Side-chain replacements in a nanobody modelled against Enhancer of mRNA-decapping protein 4

The target, from Rhipicephalus Enhancer of mRNA-decapping protein 4, possibly a single domain: MAFLQALSVADPAIVVSTCEMVCPTIAIGKDPCPLEQPVLLSLIELLCADLATRTAIKLKYLEEAVLSLNGENTVTPERRNAVLMRLFQKIKELLKQSPPHDMERVAKRLILVTQSALNC

The starting nanobody: DVQLQESGGGLVQAGGSLRLSCAASGSVDSFKLMGWWRQAPGKEREFVARINSRGSTQLADSVKGRFTISIDSAENTLALQMNRLKPEDTAVYYCFAMDDDLYWGQGTQVTVSS

Co-folded model of the target and the binder:
């Protein structure tokens, strides 16, 4: 489980490099998701901390990770909502910078997905 | 390219039920996500319910226990079963679908009288 090892060292460069080697559908978009809910939240938090570099792959992984959140009681609602609110604000900041069209489309989808997760 | 059409809205008394349907021009099984948002007069559009391609659902806290979202592959429709309706549920309900793009329907009015 390369993602668990990358996340355990909490090194953003190693995690993003791992993301670049595997597509998000294979890594996290399966049923059942291979990552547990606390791990998914840690991935979201780590990736959204800096959306100024390697942005395209981070957005693809963030979308799939948020879609894989399921509302189960494996994490506290307060922690989940804090991470999701931070993500929401980071995407809004990205959109204010007038990103390229393809990136803008992904960011707008991600805002919708994140908002729906916050209301759960 | 993708067109969504809602139906099943109308006027209902509080405590009643309605079933909304959303017909899609593309296969409902091909979207990453489908769902419903609603907008009451003078308010921002708010999330109601979503279902992903694997059948996992999430509902807004305000409708949990009262609403159920489902996909009918045979009819190629998304459905929202709304039970124990309240005046607060009065809104225009919009179907949405997501693949690489976002698609929205035109909306259907739901009015719940006391």
């Amino acid at each position: 489980m390369a993602f668990l090892q990358a996340l355990s060292v909490a090194d953003p460069a190693i995690v993003v490099s791992t993301c670049e080697m595997v597509c998000p559908t294979i890594a996290i978009g399966k049923d059942p998701c291979p990552l547990e809910q606390p791990v998914l939240l840690s991935l979201i938090e780590l990736l959204c901390a800096d959306l100024a570099t390697r942005t395209a792959i981070k957005l693809k992984y963030l979308e799939e990770a948020v879609l894989s959140l399921n509302g189960e009681n494996t994490v506290t609602p307060e922690r989940r909502n804090a991470v999701l609110m931070r993500l929401f604000q980071k995407i809004k900041e990205l959109l204010k910078q007038s990103p390229p069209h393809d990136m803008e489309r992904v960011a707008k989808r991600l805002i919708l997905v994140t908002q729906s997760a916050l209301n759960c | 390219d993708v067109q969504l059409q809602e139906s099943g809205g109308g006027l209902v008394q509080a405590g009643g039920s309605l079933r909304l349907s959303c017909a899609a021009s593309g296969s409902v099984d091909s979207f990453k996500l489908m769902g419903w948002w609603r907008q009451a007069p003078g308010k921002e559009r708010e999330f109601v319910a979503r279902i992903n391609s694997r059948g996992s659902t999430q509902l807004a806290d305000s409708v949990k226990g009262r609403f159920t979202i489902s996909i009918d592959s045979a009819e190629n429709t998304l459905a929202l079963q709304m039970n124990r309706l309240k005046p607060e549920d009065t809104a225009v309900y919009y179907c949405f679908a997501m693949d690489d793009d976002l698609y929205w329907g035109q909306g259907t009015q739901v009015t719940v009288s006391s």

The site on the target includes helical residues Glu63, Val66 and Leu67, a helical stretch from Arg105 to Ala117, and loops at Gly29 to Asp31, Leu69 to Gly71, and Asn119 and Cys120. Both chains are numbered sequentially, without an antibody numbering scheme. All structures and binding effects here are computed, and none is measured. Each variant is built on the running best, initially the starting nanobody, and compared with it.

Asp101Asn with Leu102Phe may render the binder less potent than the running best. In the binder's CDR3, Asp101 forms a salt bridge with target Arg105, and Leu102 lies against target Arg109 and Leu112. The variant has no reliable pose, so its contacts are unknown, but the missing charge or the bulkier ring could explain the loss.

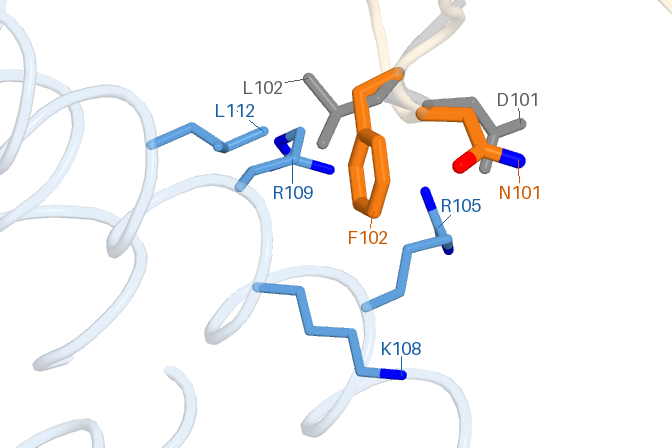
Asp101Asn and Leu102Phe near target Arg105, Arg109 and Leu112, with old side chains gray, new ones orange and target residues blue. Only one of the repeated predictions is pictured each time, with dashes for its possible hydrogen bonds; the discussion ignores those that don't recur across predictions.

In simulations, the Phe96Tyr and Asp100Thr variant binds far less favorably than the running best. Binder Phe96 rests on target Leu112, while the backbone of Asp100 hydrogen-bonds to target Arg105 and Arg109. No dependable complex emerges. The added hydroxyl may fit poorly, or the branched threonine may alter the CDR3 loop.

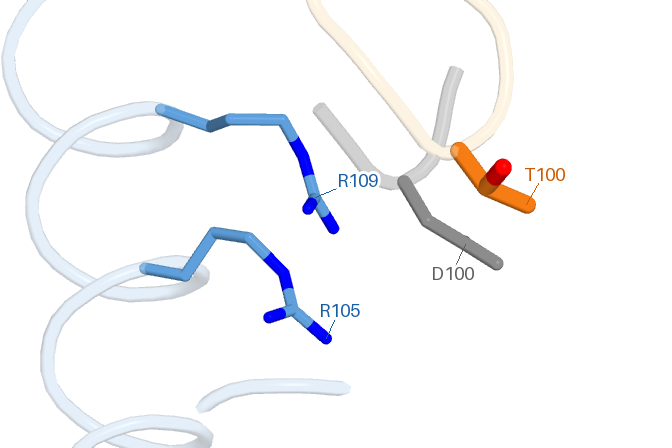
Asp100Thr beside target Arg105 and Arg109.

The Leu33Glu and Arg50His variant is predicted to be a much worse binder. Leu33, in CDR1, touches target Leu67, and Arg50, in CDR2, hydrogen-bonds to target Ser116 and the backbone of Val113. The variant's placement is uncertain, but glutamate brings charge to a hydrophobic contact and histidine lacks arginine's reach.

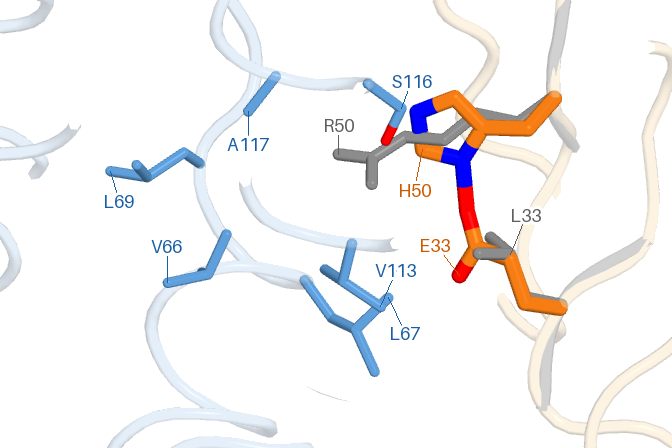
Leu33Glu and Arg50His, overlaid on the earlier pose, near target Leu67, Val113 and Ser116.

Swap in Asp99Gly and Asp100Gly, and the modelled binder ends up much weaker. Binder Asp99 only grazes target Arg109, and Asp100 bonds through its backbone, which glycine retains. With no settled pose to inspect, one possibility is that consecutive glycines leave CDR3 too flexible.

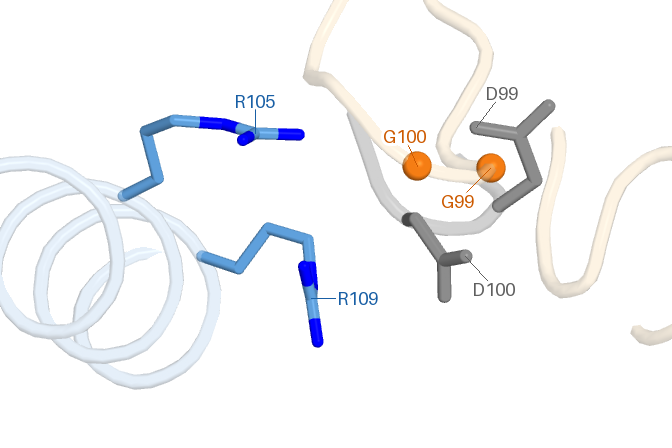
Asp99Gly and Asp100Gly beside target Arg105 and Arg109.

Gln58Asn with Met98Leu gives a large loss in predicted affinity. Gln58, in CDR2, hydrogen-bonds to the backbone of target Leu69 and touches Cys120, while Met98, in CDR3, lies against target Arg109 and Val113. Both replacements preserve the general chemistry but shorten the reach, which may be why no convincing pose is found.

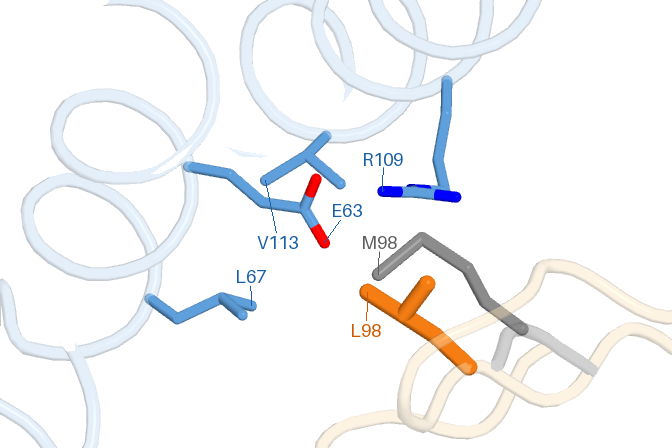
Met98Leu among target Glu63, Leu67, Arg109 and Val113.

Arg50Ser with Asp101Tyr may render the binder far less potent. Serine is probably too short for the hydrogen bonds to target Val113 and Ser116, and tyrosine cannot form the salt bridge with target Arg105. Two polar attachments are at stake, and the binding mode is left unresolved.

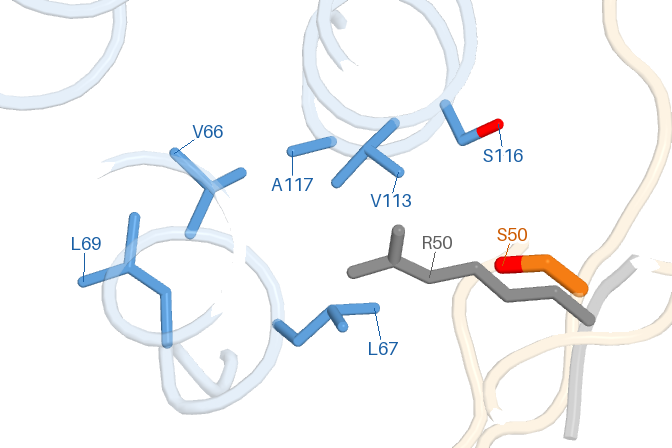
Arg50Ser near target Val66, Val113 and Ser116.

In simulations, the Arg50Val and Gln58Met variant binds far less favorably. Neither new side chain can donate the hydrogen bonds that the old pair makes to target Val113, Ser116 and Leu69. No trustworthy pose results, and with Arg50 gone, little can be concluded about methionine at position 58.

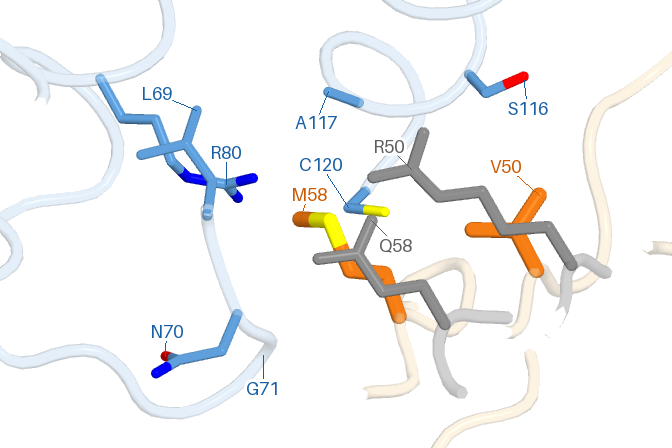
Arg50Val and Gln58Met near target Leu69, Ser116 and Cys120.

The Leu33Ile and Arg50Tyr variant is predicted to be a worse binder than the running best. Isoleucine remains a hydrophobic partner for target Leu67, and tyrosine offers length and a hydroxyl, though without arginine's multiple hydrogen-bond donors. These partial likenesses may soften the loss compared with the earlier Arg50 variants, but the pose is again doubtful.

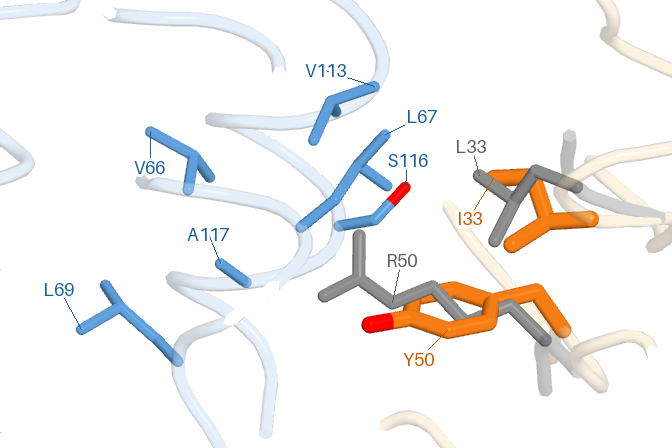
Leu33Ile and Arg50Tyr near target Leu67, Val113 and Ser116.

Swap in Arg54Tyr and Leu59Trp, and the modelled binder ends up binding about as well as the running best. In CDR2, Arg54 lies against target Asp31, and the tyrosine touches both Asp31 and Lys30. Leu59 brushes target Asn119 and Cys120, the tryptophan only Asn119. Both positions seem to have room for a ring, but without a gain the pair is not kept.

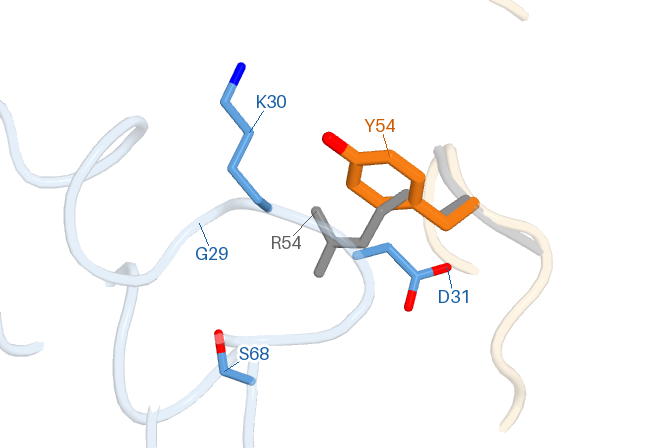
Arg54Tyr beside target Gly29, Lys30 and Asp31.

Leu59Asn with Phe96Gln gives a gain in predicted affinity. Binder Asn59 makes only a glancing contact with target Cys120, and Gln96 rests on target Leu112 as the phenylalanine does. These contacts do not explain the gain, although they suggest that position 96 needs no aromatic ring. Both replacements enter the running best, in which binder Arg50 bonds to target Ser116, and binder Arg54 to the backbone of target Gly29.

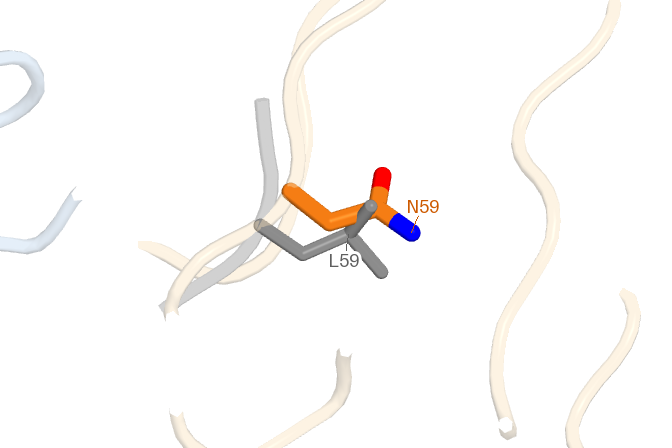
Leu59Asn, with no target residue close enough to be drawn.

Met98Asp with Asp99Gln may render the binder far less potent than this new running best. Position 99 scarcely reaches target Arg109, whereas Met98 lies against both Arg109 and Val113. The variant cannot be placed reliably. A short, charged aspartate is probably a poor substitute at that nonpolar contact, even with an arginine nearby.

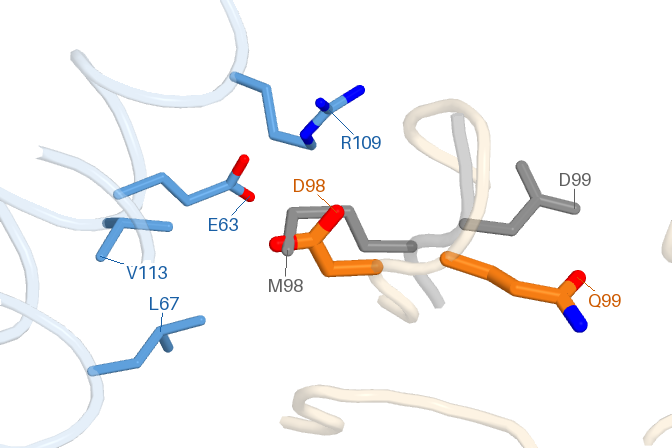
Met98Asp and Asp99Gln near target Leu67, Arg109 and Val113.

In simulations, the Arg50Ser and Leu102Ala variant binds far less favorably. Serine again shortens the side chain that reaches target Ser116, and alanine removes most of the surface that meets target Arg109 and Leu112. No clear pose is obtained, plausibly because both replacements leave gaps.

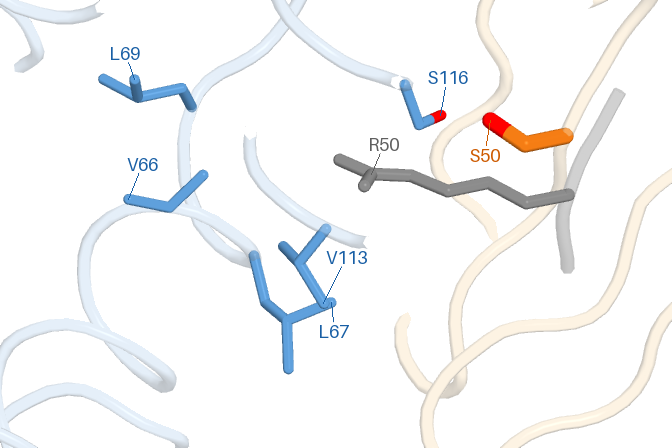
Arg50Ser near target Leu67, Val113 and Ser116.

The Lys32Ala and Arg54Tyr variant is predicted to be a much worse binder. Lys32, in CDR1, forms a salt bridge with target Glu63, despite lying near the like charge of target Arg109. Arg54 contacts target Gly29 and Asp31. The pose is uncertain, but since Tyr54 was tolerated earlier in a different background, the loss of the lysine is the likelier cause.

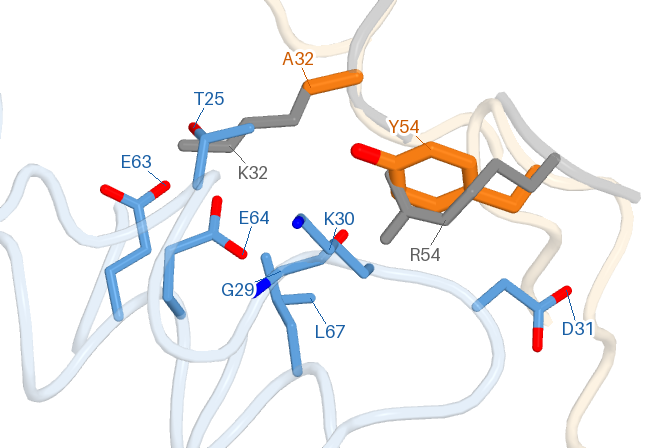
Lys32Ala and Arg54Tyr, overlaid on the earlier pose, near target Gly29, Asp31 and Glu63.

Swap in Lys32Gly and Asp100Ser, and the modelled binder ends up much weaker. Glycine cannot pair with target Glu63, whereas serine could in principle keep the backbone bonds to target Arg105 and Arg109. No credible pose is available to check this, but a second large loss without Lys32 suggests that its salt bridge matters.

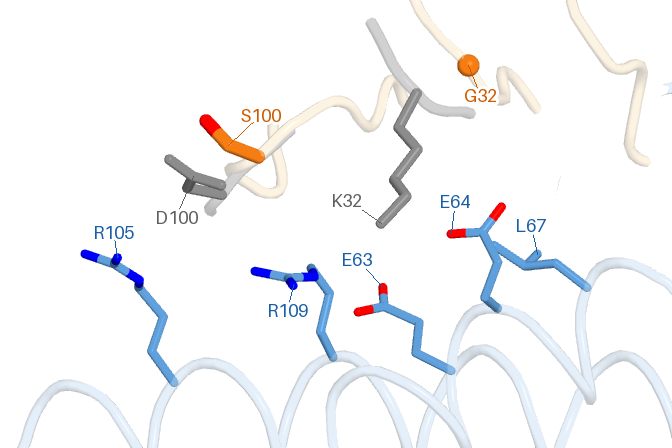
Lys32Gly and Asp100Ser near target Glu63, Arg105 and Arg109.

Arg54Thr with Asp100Lys gives a gain in predicted affinity. Thr54 gives up the bond to target Gly29 and hydrogen-bonds to target Asp31, as binder Ser56 now does too. Lys100 keeps the backbone bond to target Arg109 but not that to Arg105. Elsewhere, binder Phe47 gains a backbone hydrogen bond with target Asn119, and binder Lys32 is no longer close to Arg109.

A lysine near two arginines is an unexpected fit, and suggests that position 100 needs its backbone more than a negative charge. The earlier losses with threonine, glycine and serine there may therefore owe much to the accompanying replacements. Thr54 and Lys100 are carried forward, and neither can be credited alone.

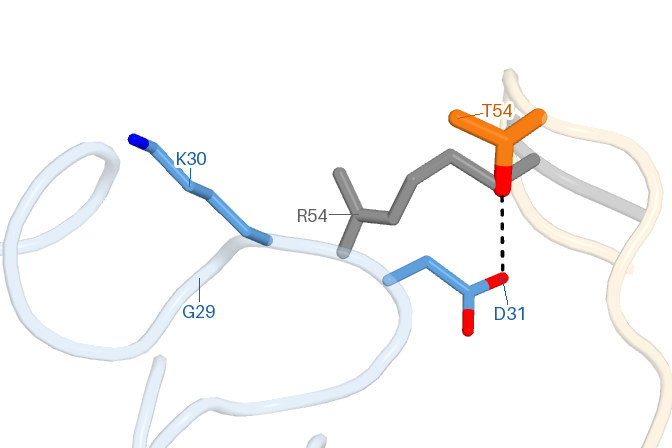
Arg54Thr beside target Gly29, Lys30 and Asp31.

Arg50Val with Asp101Gln may render the binder far less potent than the updated running best. Valine's side chain cannot hydrogen-bond to target Ser116, and glutamine is polar but has no charge to pair with target Arg105. Either deficit could account for the lack of a well-defined complex.

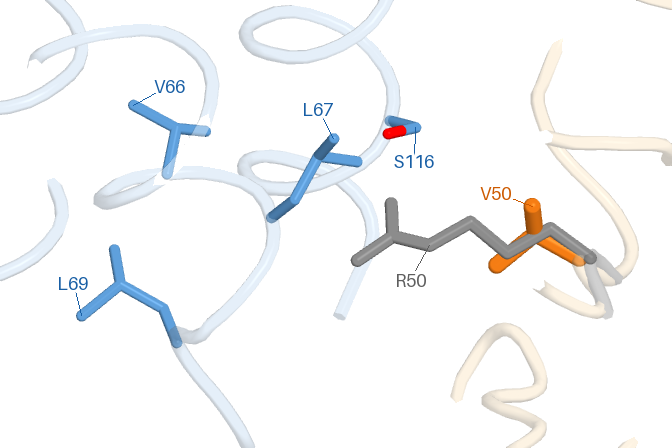
Arg50Val, overlaid on the earlier pose, near target Val66, Leu67, Leu69 and Ser116.

In simulations, the Arg50Phe and Asp101Glu variant binds far less favorably, and its placement is unreliable. Glutamate preserves the charge facing target Arg105, on a longer side chain, while phenylalanine has no donor for target Ser116. Bulk alone thus seems a poor substitute for Arg50, although the extra length at position 101 may also contribute.

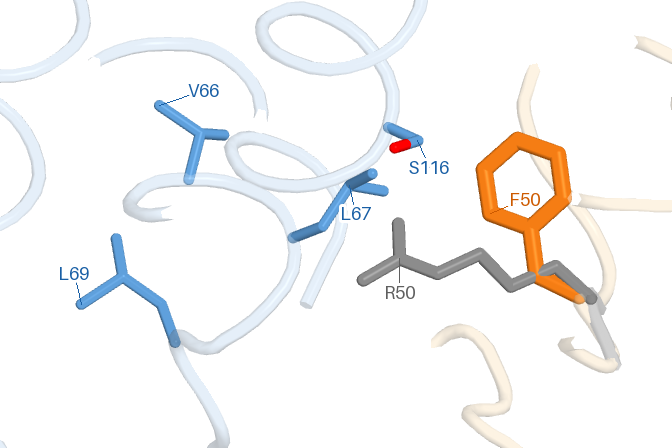
Arg50Phe, overlaid on the earlier pose, near target Val66, Leu67, Leu69 and Ser116.

The Thr54His and Gln58Leu variant is predicted to be a better binder than the running best. His54 trades the hydrogen bond with target Asp31 for one to the backbone of Gly29, and lies against Lys30 and Asp31. Gln58, by now only skimming target Leu69 to Gly71 and Cys120, gives way to a leucine that nestles against Asn70, Ala117 and Cys120.

Binder Arg50 also gains hydrogen bonds to the backbones of target Val66, Leu69 and Val113. In exchange, binder Trp37 loses contact with target Ser116, and binder Phe47 with target Asn119. Closer packing by CDR2 and a better-seated arginine plausibly outweigh these losses, and both replacements are kept.

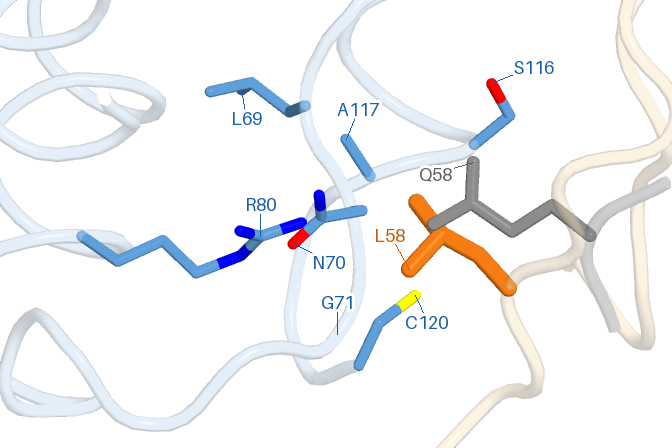
Gln58Leu near target Asn70, Ala117 and Cys120.

The best design overall carries Arg54His, Gln58Leu, Leu59Asn, Phe96Gln and Asp100Lys. It has a confidently modelled interface and is predicted to bind far better than the starting nanobody.

Its sequence is: DVQLQESGGGLVQAGGSLRLSCAASGSVDSFKLMGWWRQAPGKEREFVARINSHGSTLNADSVKGRFTISIDSAENTLALQMNRLKPEDTAVYYCQAMDKDLYWGQGTQVTVSS

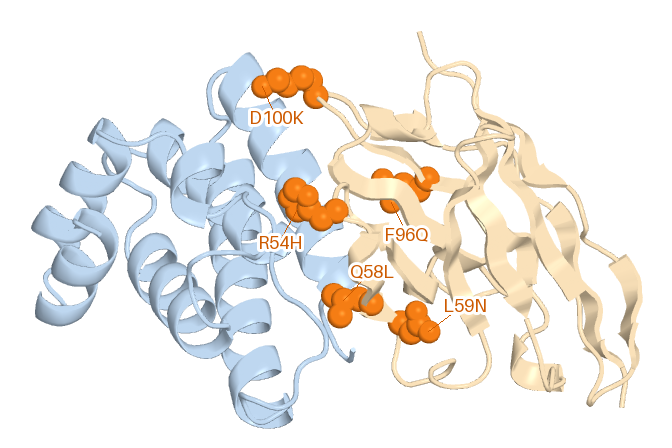
The final complex, with the target pale blue, the binder pale orange and side chains that differ from the start as orange spheres.

Because every variant changes two residues, the preferences of single positions remain inferences. The predictions most consistently favor Arg50, whose long side chain donates hydrogen bonds to target Ser116 and the backbones of Val66, Leu69 and Val113. They also favor a positive Lys32 opposite target Glu63 and a negative Asp101 opposite target Arg105. Nonpolar contact comes from binder Leu33 and Met98 on target Leu67, from Met98 on Val113 and Arg109, and from Leu102 on Arg109 and Leu112. The framework, untested here, adds Trp37 and Trp104 on target Leu112, Phe47 on Ser116 and Cys120, and Asp61 and Lys64 bonding to the backbone at the target's end.

The predictions allow more freedom at binder positions 54, 58, 59, 96 and 100. They favor a side chain at 54 that can hydrogen-bond to the target's Gly29 to Asp31 loop, and a leucine at 58 against target Ala117 and Cys120. They accept polar residues at 59 and 96, and a lysine at 100, whose backbone bonds to target Arg105 and Arg109 in the final model. They weigh against replacing Arg50, removing the charge of Lys32 or Asp101, shortening Met98, resizing Leu102, placing an acid at 33 or 98, and putting consecutive glycines in CDR3.